# Substitutions in a nanobody against a heptose bisphosphate phosphatase

A surface that mixes hydrophobic patches, exposed backbone and charges of both signs poses a chemical problem: a binder must cover the nonpolar parts while finding partners for the polar groups it buries. Here that surface belongs to D,D-heptose 1,7-bisphosphate phosphatase from a Saprospiraceae bacterium, and the binder is a 123-residue nanobody. All structures and effects are computed rather than measured, and real binding may differ.

Target sequence: MKKQISIFLDRDGIINQQIENDYVKSIPEFVFRPDFLSEIQYLANSSNFIIVVTNQQGIGKKRMTQEALQKIHDYMVSETIAVGGRIDAVYHCPHLIDQNCNCRKPKTGMIEQAFKDFPKLKQDILIMIGDSPGDIEAAKSAGLISVGMIKYKNDNRFQDINPDYIIESLAQLRTEVLPAILNN

Starting nanobody: QVQLVESGGGLVQAGGSLRLSCAASESLDDFRFIGWFRQAPGPEREFVATIRILFDTTYYRNSVKGRFTISRDNAKNTVYLQMNNMKPEDTAVYYCAATLESSRNSGRGYDYWGQGTQVTVSS

Backbone model:
């Protein structure tokens, strides 16, 4: 059987622009990264499943409601489809850090829920893209290939953890990471 | 082989309503996505509305949100597009499109398409 891939994406800093020291709480505050919009069609065409896993502590902090988050995610998925992409599932953790839940990255509960919902993921090469050490730790703990996103050349956010790949934009998944994984 | 058959197209005045139907040859629960695209003169086919079957969630092109509603009737293996407050820019051939949950190469978007039904909105 031909090897195929499935992709786990962090949301903030990968799909949309992060708001420094704050949360995206409404559709106007959700600003797509340009590289996500330009690359998601290719990634969808190259992947069996594209799954979003996101920490959303703003719900636990009562900075936004579950309904507001759902509207944001409906918008995210709708605009992804409009540009010819696909998102197959979205998982979020609403908890405060001190609630010690099992779903907040670097824990793997959201990834484990995806395995339950999509048992066929186990047949795929599994890749996780994130912009924080917690994303990389979650990927390693779940047995996923870890891809770290940095914002600039001397960005040292991963100095104490070793992603399998480091990229500056999602275009490098197409040009560098996926070719290396599929052709090795 | 999945077959999708659209019906319900026609002429409607601006501000009017029309309901499209898409009859599927498979159980609706077999699909990953099933929904609607449209093609107006000139532009490419554009997304209108779709259902992500596993999670029973619906998604809409921004320009139709609040005016169009996608729904389903599992007993009839049929998906509907209720189009309200129609505008001349909604004039297009409307296509039902789907892909199966079981597809291993579903990354190519929608694999199955109907023949299309014409919708014309007169001003």
């Amino acid at each position: 059987m031909k090897k195929q891939i499935s992709i786990f994406l962090d949301r903030d800093g990968i799909i949309n622009q992060q708001i420094e020291n704050d949360y995206v709480k409404s559709i106007p505050e959700f600003v797509f990264r340009p590289d996500f919009l330009s690359e998601i069609q290719y990634l969808a065409n190259s992947s069996n499943f594209i799954i979003v896993v996101t920490n959303q502590q703003g719900i636990g902090k009562k900075r936004m409601t579950q309904e507001a988050l759902q509207k944001i995610h409906d918008y995210m998925v709708s605009e992804t489809i409009a540009v010819g992409g696909r998102i197959d599932a979205v998982y979020h953790c609403p908890h405060l850090i001190d609630q010690n839940c099992n779903c907040r990255k670097p824990k793997t509960g959201m990834i484990e829920q995806a395995f339950k919902d999509f048992p066929k993921l186990k047949q795929d090469i599994l890749i996780m893209i994130g912009d924080s050490p917690g994303d990389i730790e979650a990927a390693k703990s779940a047995g996923l290939i870890s891809v770290g996103m940095i914002k600039y050349k001397n960005d040292n956010r991963f100095q104490d953890i070793n992603p399998d790949y480091i990229i500056e934009s999602l275009a490098q998944l197409r040009t560098e990471v996926l070719p290396a994984i599929l052709n090795n | 082989q999945v077959q999708l058959v659209e019906s319900g197209g026609g002429l409607v005045q601006a501000g009017g309503s029309l309901r499209l139907s898409c009859a599927a040859s498979e159980s609706l629960d077999d699909f990953r996505f099933i929904g609607w695209f449209r093609q107006a003169p000139g532009p490419e086919r554009e997304f209108v509305a779709t259902i992500r079957i596993l999670f029973d969630t619906t998604y809409y092109r921004n320009s139709v949100k609040g005016r169009f509603t996608i729904s389903r009737d599992n007993a009839k293996n049929t998906v509907y597009l209720q189009m309200n407050n129609m505008k001349p820019e909604d004039t297009a051939v409307y296509y039902c499109a789907a892909t199966l949950e079981s597809s291993r190469n579903s990354g190519r978007g929608y694999d199955y398409w109907g023949q299309g039904t014409q919708v014309t909105v007169s001003s």

Numbering is sequential along each chain and follows no antibody scheme. All three binding loops (CDR1, CDR2 and CDR3) contact the target, as do framework residues Phe47 and Tyr60. Each mutant is compared with the working design, the best sequence up to that point.

## 1. G107N+R108K

In CDR3, Gly107 forms a backbone-to-backbone hydrogen bond with target Asn45, which binder Arg108 only grazes. G107N+R108K makes predicted binding stronger and becomes the working design. The hydrogen bond disappears and both new residues merely brush Asn45, so the contacts do not explain the gain.

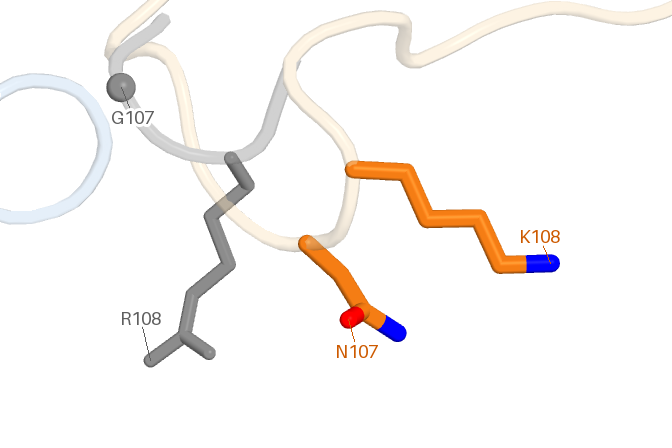
G107N+R108K with the old binder laid onto the new pose, old side chains gray and new ones orange; target residues, blue elsewhere, are too distant to draw. Here and below, any dashes link polar atoms that lie close in one sampled model; a bond that most other predictions lack is treated as absent in the text.

## 2. L54K

Leu54 in CDR2 rests against target Phe118. The model suggests that L54K leaves affinity far lower than before. No reliable complex emerges. Trading a hydrophobic contact for a charge that is costly to bury may be responsible, at least in this sequence background.

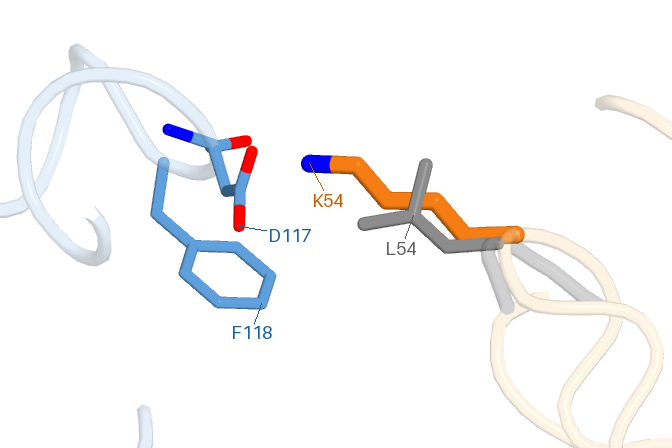
L54K laid onto the earlier pose, with target Asp117 and Phe118.

## 3. L54K+R104D+S106P+N107G

Binder Leu54 contacts target Phe118, Arg104 lies against target Gln4, and Ser106 and Asn107 skim target Asn45. The combination is a predicted gain for binding and is carried forward.

Lys54 packs against target Asp117 and Phe118 and hydrogen-bonds to the Asp117 backbone. Asp104 forms a salt bridge with target Lys120, Pro106 sits against target Asn48 and Arg86, and the restored Gly107 bonds to Arg86 through its backbone. Since L54K alone is unfavorable, the CDR3 substitutions plausibly seat the binder in a way that accommodates lysine, though their separate effects are unresolved.

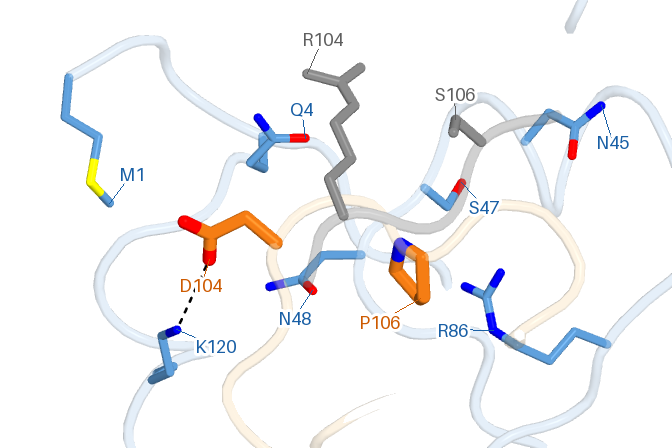
R104D+S106P with target Gln4, Asn48, Arg86 and Lys120.

## 4. R32E+R52H+K54L+S102T

Arg32 in CDR1 contacts target Asn48 and Phe49 and pairs with target Asp88, whose backbone accepts a hydrogen bond from binder Arg52. Lys54 and Ser102 bond to target Asp117 and Lys120, respectively. The prediction: a far worse binder, with no dependable placement. Reversing the charge beside Asp88 is one possible cause among several.

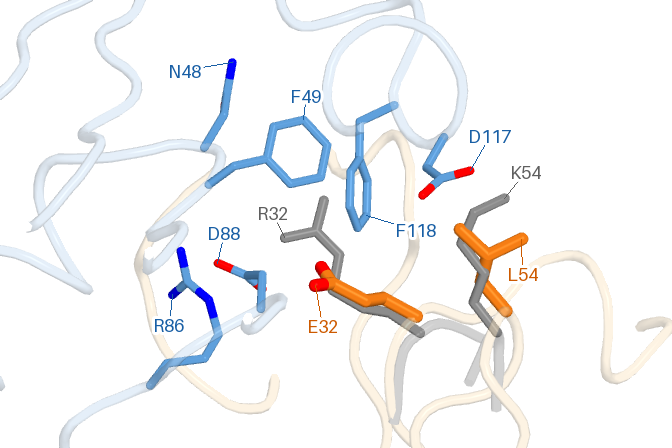
R32E+K54L with target Phe49, Asp88, Asp117 and Phe118.

## 5. K108G

Lys108 in CDR3 leans on target Gln41. With K108G, the modelled hold on the target tightens, and this mutant becomes the working design.

Gly108 lightly touches target Ala44, Asn45 and the stretch from Gly84 to Arg86. Binder Asn105 gains hydrogen bonds to target Gln4 and the Asn48 backbone, while binder Arg32 gives up a bond to Asn48 but retains the one to its backbone. Removing a long cationic side chain probably lets the loop settle more closely.

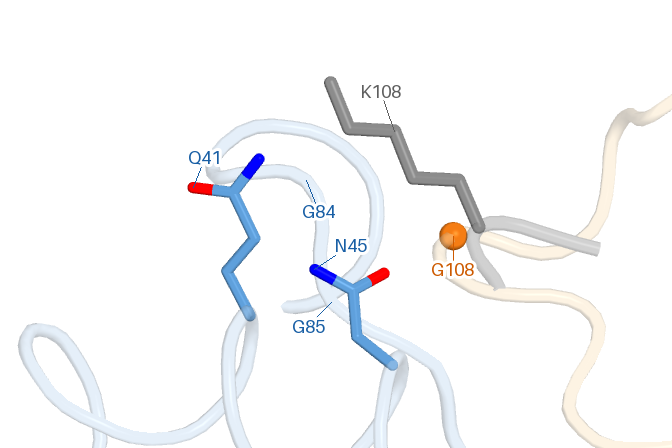
K108G with target Gln41, Asn45, Gly84 and Gly85.

## 6. R52K+S103T+P106G+G108S

Arg52 bonds to the backbone of target Asp88, Pro106 meets target Asn48 and Arg86, and Ser103 and Gly108 make glancing contacts. These substitutions are expected to lower affinity sharply. The bound arrangement is uncertain; lysine may not reproduce the arginine bond, and losing proline may leave CDR3 too flexible.

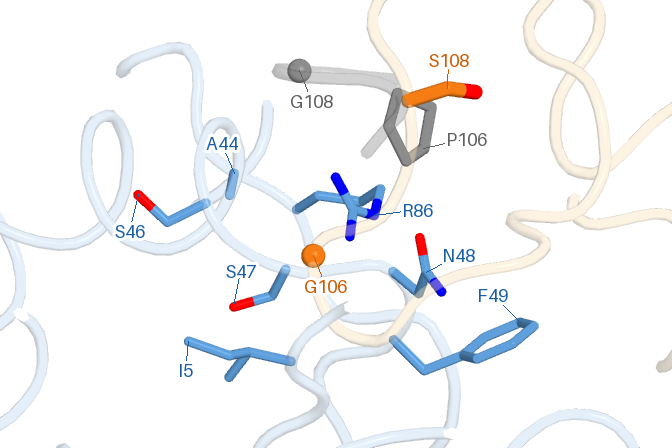
P106G+G108S laid onto the earlier pose, with target Ala44, Asn48 and Arg86.

## 7. R32L+Y59K+N105D+G108H

Arg32 pairs with target Asp88, and Tyr59 in CDR2 covers Asp74, Val77 and Ile81 on a target helix. Asn105 bonds to target Gln4 and Asn48, while Gly108 skims the surface. Together the substitutions make predicted binding much weaker. No convincing complex forms, perhaps because a salt bridge and aromatic packing are removed at once.

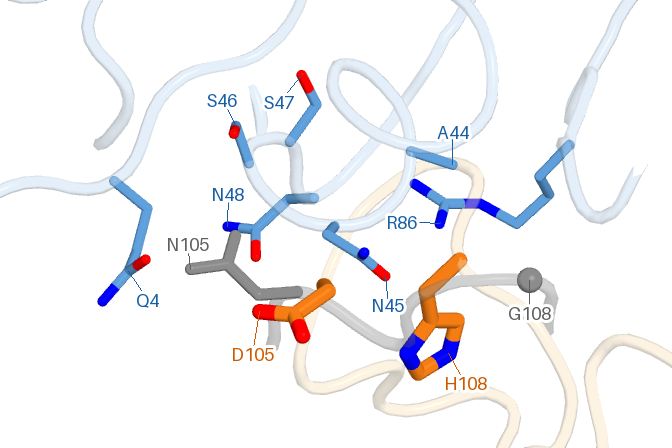
N105D+G108H laid onto the earlier pose, with target Gln4, Asn45, Asn48 and Arg86.

## 8. S102E+P106Q

The Ser102 backbone bonds to target Lys120, and Pro106 rests on target Asn48 and Arg86. The model suggests that S102E+P106Q leaves affinity far lower than before. Glu102 gains a salt bridge with Lys120, but Gln106 lies against target Ser46, and binder Asn105 loses hydrogen bonds to target Gln4 and Asn48. The added charge pair apparently cannot offset a disturbed loop.

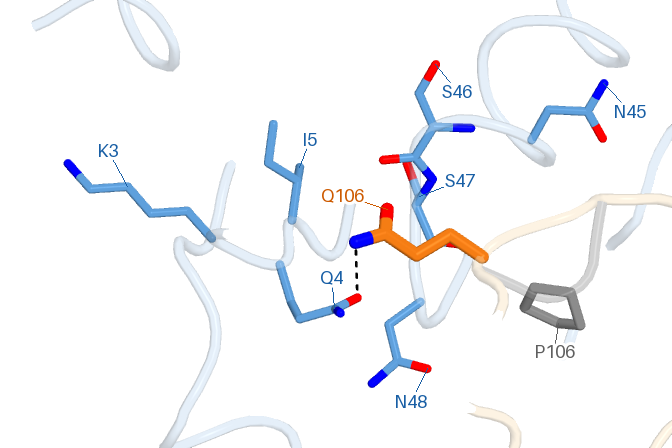
P106Q with target Gln4, Ser46 and Asn48.

## 9. R32Y+R52Q+N105Y+P106I

Arg32 and Arg52 converge on target Asp88, while Asn105 and Pro106 engage target Asn48. This set is a large computed loss for binding. The model cannot place the nanobody reliably, which may reflect the disruption of both polar clusters.

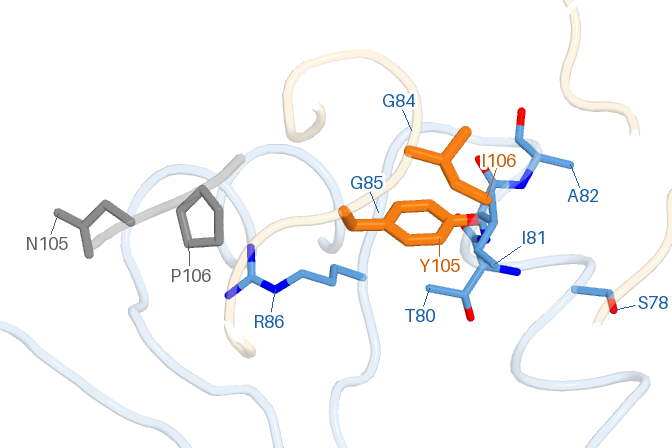
N105Y+P106I laid onto the earlier pose, with target Ser78, Ile81 and Arg86.

## 10. N105V+Y110G

Asn105 hydrogen-bonds to target Gln4 and Asn48, and Tyr110, also in CDR3, just reaches target Ile81. The modelled result: a worse binder. Val105 only grazes Gln4, and binder Ser102, Asp104 and Pro106 lose contacts, although Arg32 and Gly107 gain some. Valine's lack of a side-chain amide is a plausible cause, but Gly110 could also loosen the loop.

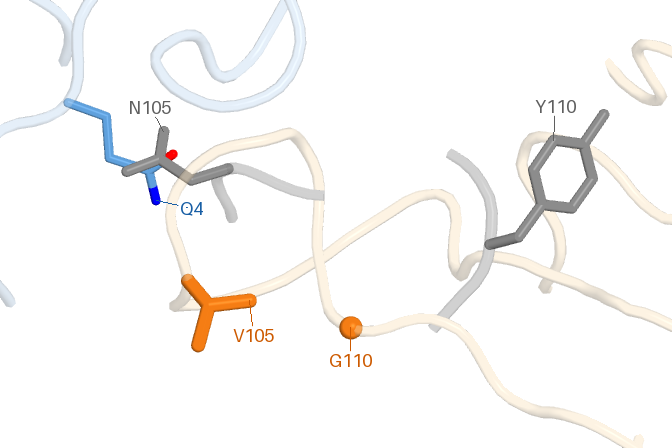
N105V+Y110G with target Gln4, the old binder laid onto the new pose.

## 11. F33D+F55W+D104F+G107F

Phe33 in CDR1 and Gly107 contact target Arg86, Phe55 in CDR2 sits on target Ala89 and Phe118, and Asp104 pairs with target Lys120. With these substitutions, the predicted hold loosens greatly, leaving no well-defined complex. The lost salt bridge and added aromatic bulk may both contribute.

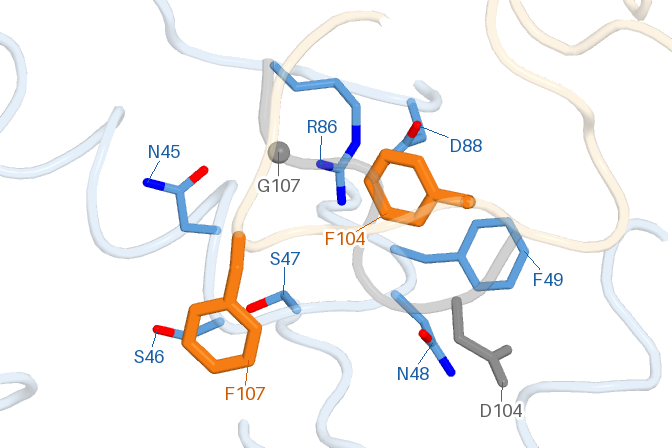
D104F+G107F laid onto the earlier pose, with target Asn48, Phe49 and Arg86.

## 12. F55Y

Phe55 occupies the nonpolar patch formed by target Ala89 and Phe118. F55Y is expected to lower affinity severely, and no trustworthy pose results. Because tyrosine adds only a hydroxyl, the patch probably lacks either room or a hydrogen-bond partner for it.

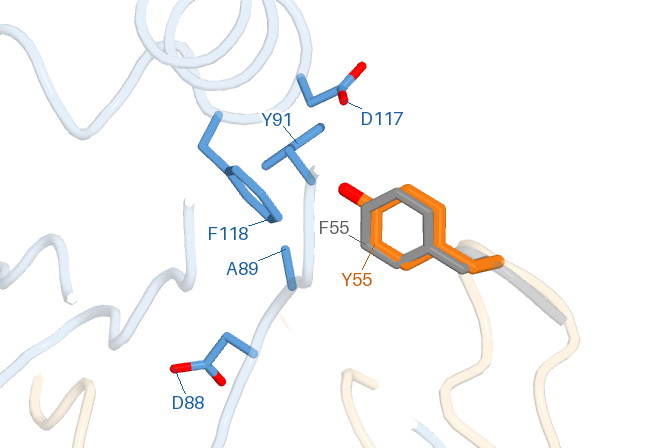
F55Y laid onto the earlier pose, with target Ala89, Tyr91 and Phe118.

## 13. R52V+I53W+K54I+D104R

Arg52 and Lys54 bond to the target backbone at Asp88 and Asp117, Ile53 has no consistent contact, and Asp104 pairs with target Lys120. The substitutions make computed binding much weaker.

Val52 scarcely reaches Asp88, Trp53 makes no steady contact, and Ile54 keeps the packing without the hydrogen bond. Arg104 engages target Gln123 and Asp124, and binder Glu101 pairs with Lys120. These new interactions seem not to compensate for those lost.

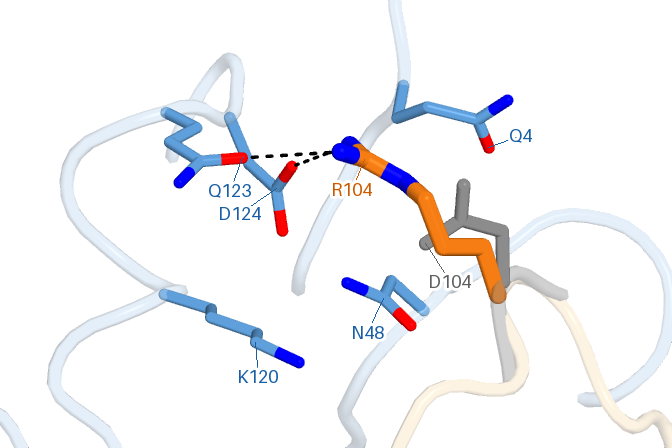
D104R with target Lys120, Gln123 and Asp124.

## 14. K54M

Lys54 lies along target Asp117 and Phe118 and bonds to the Asp117 backbone. The model suggests that K54M leaves affinity far lower than before, with the binder's position unresolved. Methionine has similar reach but no amine, so that group appears important in this background, even though earlier designs accommodate leucine.

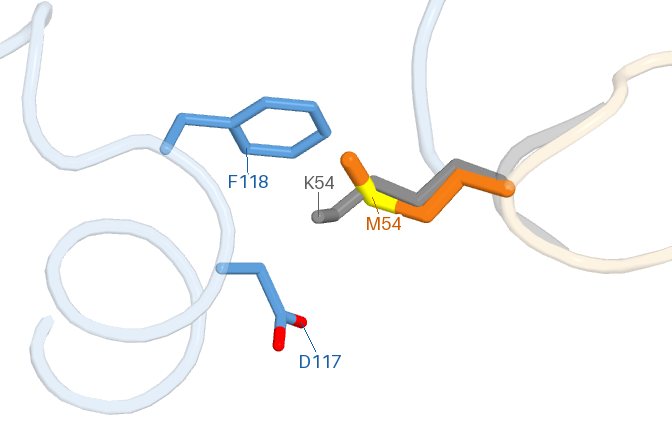
K54M laid onto the earlier pose, with target Asp117 and Phe118.

## 15. R32Y

Arg32 meets the target through the Asn48 backbone, the Phe49 ring and the Asp88 carboxylate, close to the like-charged Arg86. R32Y is a large predicted loss for binding and yields no reliable complex. The salt bridge, which tyrosine cannot form, probably outweighs any repulsion from Arg86.

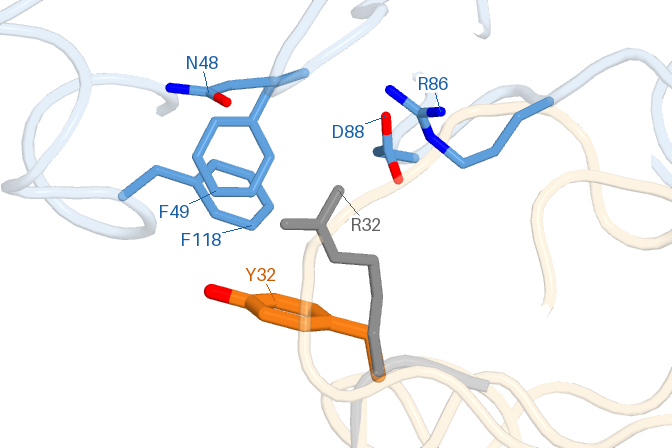
R32Y laid onto the earlier pose, with target Asn48, Phe49, Arg86 and Asp88.

## 16. T50D+F55Y+Y59L+G109Q

Thr50 in CDR2 and Gly109 in CDR3 brush target Ile81 and Arg86, respectively. Phe55 covers target Ala89 and Phe118, and Tyr59 the helix around target Val77. The computed outcome: a far worse binder.

The nanobody adopts a different pose. Asp50 pairs with Arg86, Tyr55 moves to target Asn48, Phe49 and Lys120, Gln109 meets target Gly84, and Leu59 makes only faint contacts. Altering both aromatic residues may remove support for the original orientation.

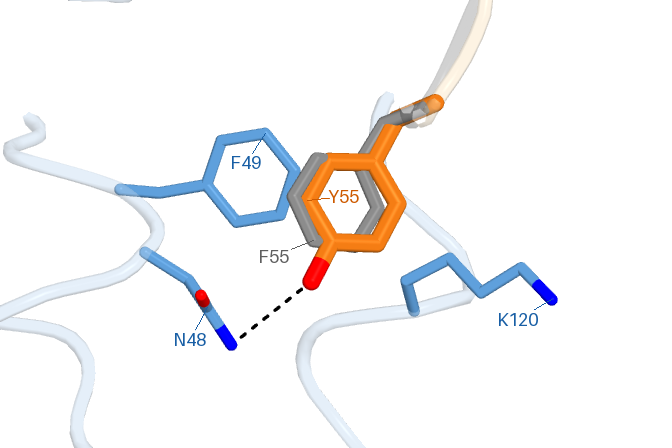
F55Y with target Asn48, Phe49 and Lys120, the old binder laid onto the new pose.

## 17. R32N+P106I+G107N+G109H

Arg32 pairs with target Asp88, while Pro106, Gly107 and, marginally, Gly109 contact target Arg86. With these substitutions, the modelled hold loosens drastically, and no clear pose remains. Loss of the salt bridge and crowding of CDR3 are both credible explanations.

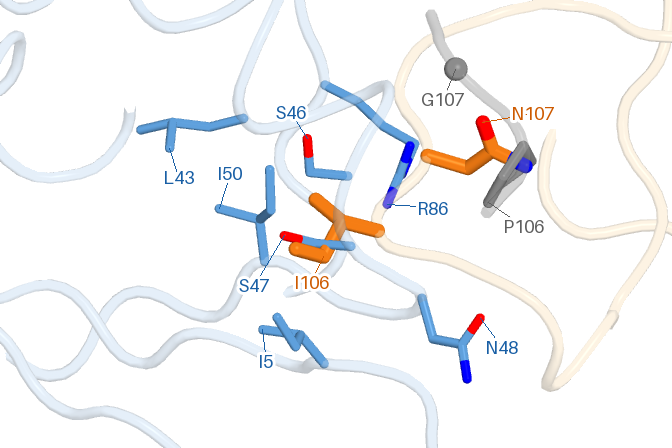
P106I+G107N laid onto the earlier pose, with target Ser47, Asn48 and Arg86.

## 18. T50S+K54R+F55Y+S102F

Thr50 grazes target Ile81, Lys54 and Phe55 share target Phe118, and the Ser102 backbone bonds to target Lys120. This combination is expected to lower affinity greatly, and its contacts cannot be assigned. F55Y, unfavorable alone, could account for the loss, so little follows about the other substitutions.

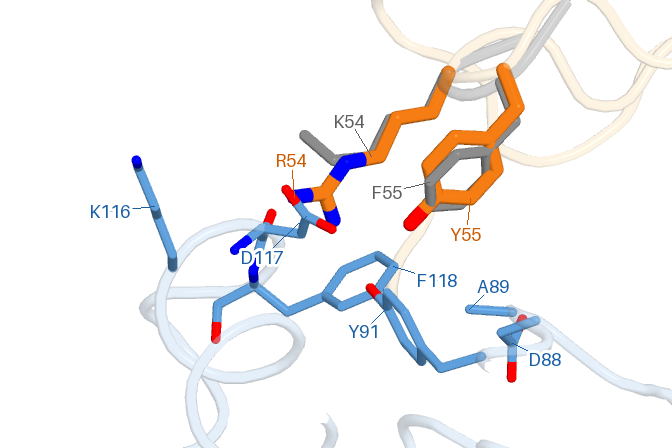
K54R+F55Y laid onto the earlier pose, with target Ala89, Asp117 and Phe118.

## Final design and site preferences

The best design is mutant 5, which differs from the start by L54K+R104D+S106P+R108G. It is predicted to bind far better than the starting nanobody, through a confidently modelled interface.

Final sequence: QVQLVESGGGLVQAGGSLRLSCAASESLDDFRFIGWFRQAPGPEREFVATIRIKFDTTYYRNSVKGRFTISRDNAKNTVYLQMNNMKPEDTAVYYCAATLESSDNPGGGYDYWGQGTQVTVSS

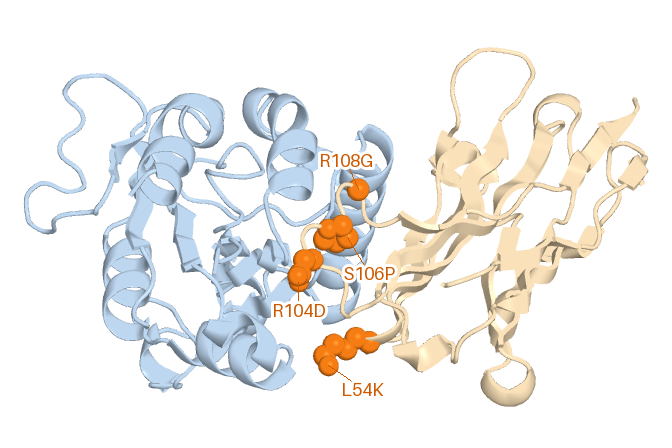
The final complex, with the target pale blue, the binder pale orange and side chains that differ from the start as orange spheres.

In CDR1 and CDR2, the predictions favor arginine at 32 to pair with target Asp88, phenylalanine at 55 against target Ala89 and Phe118, and lysine at 54 to reach the backbone of target Asp117. Single substitutions support each choice, although lysine is favored only alongside the revised CDR3. Binder Arg52 on target Asp88, Phe33 on target Arg86 and Tyr59 on the target helix also appear worth keeping, but are varied only in combination. Framework Phe47 and Tyr60 contact the same helix and remain untested.

In CDR3, the predictions favor a compact loop: aspartate at 104 facing target Lys120, asparagine at 105 bonding to target Gln4 and Asn48, and proline at 106 followed by two glycines near target Arg86. Of these, only Gly108 is isolated by a single substitution. The predictions disfavor a hydroxyl at 55, removal of the positive charge at 32 or 54 from this design, and combinations that add bulk at 105 to 108 or gain a salt bridge at the expense of existing hydrogen bonds and packing.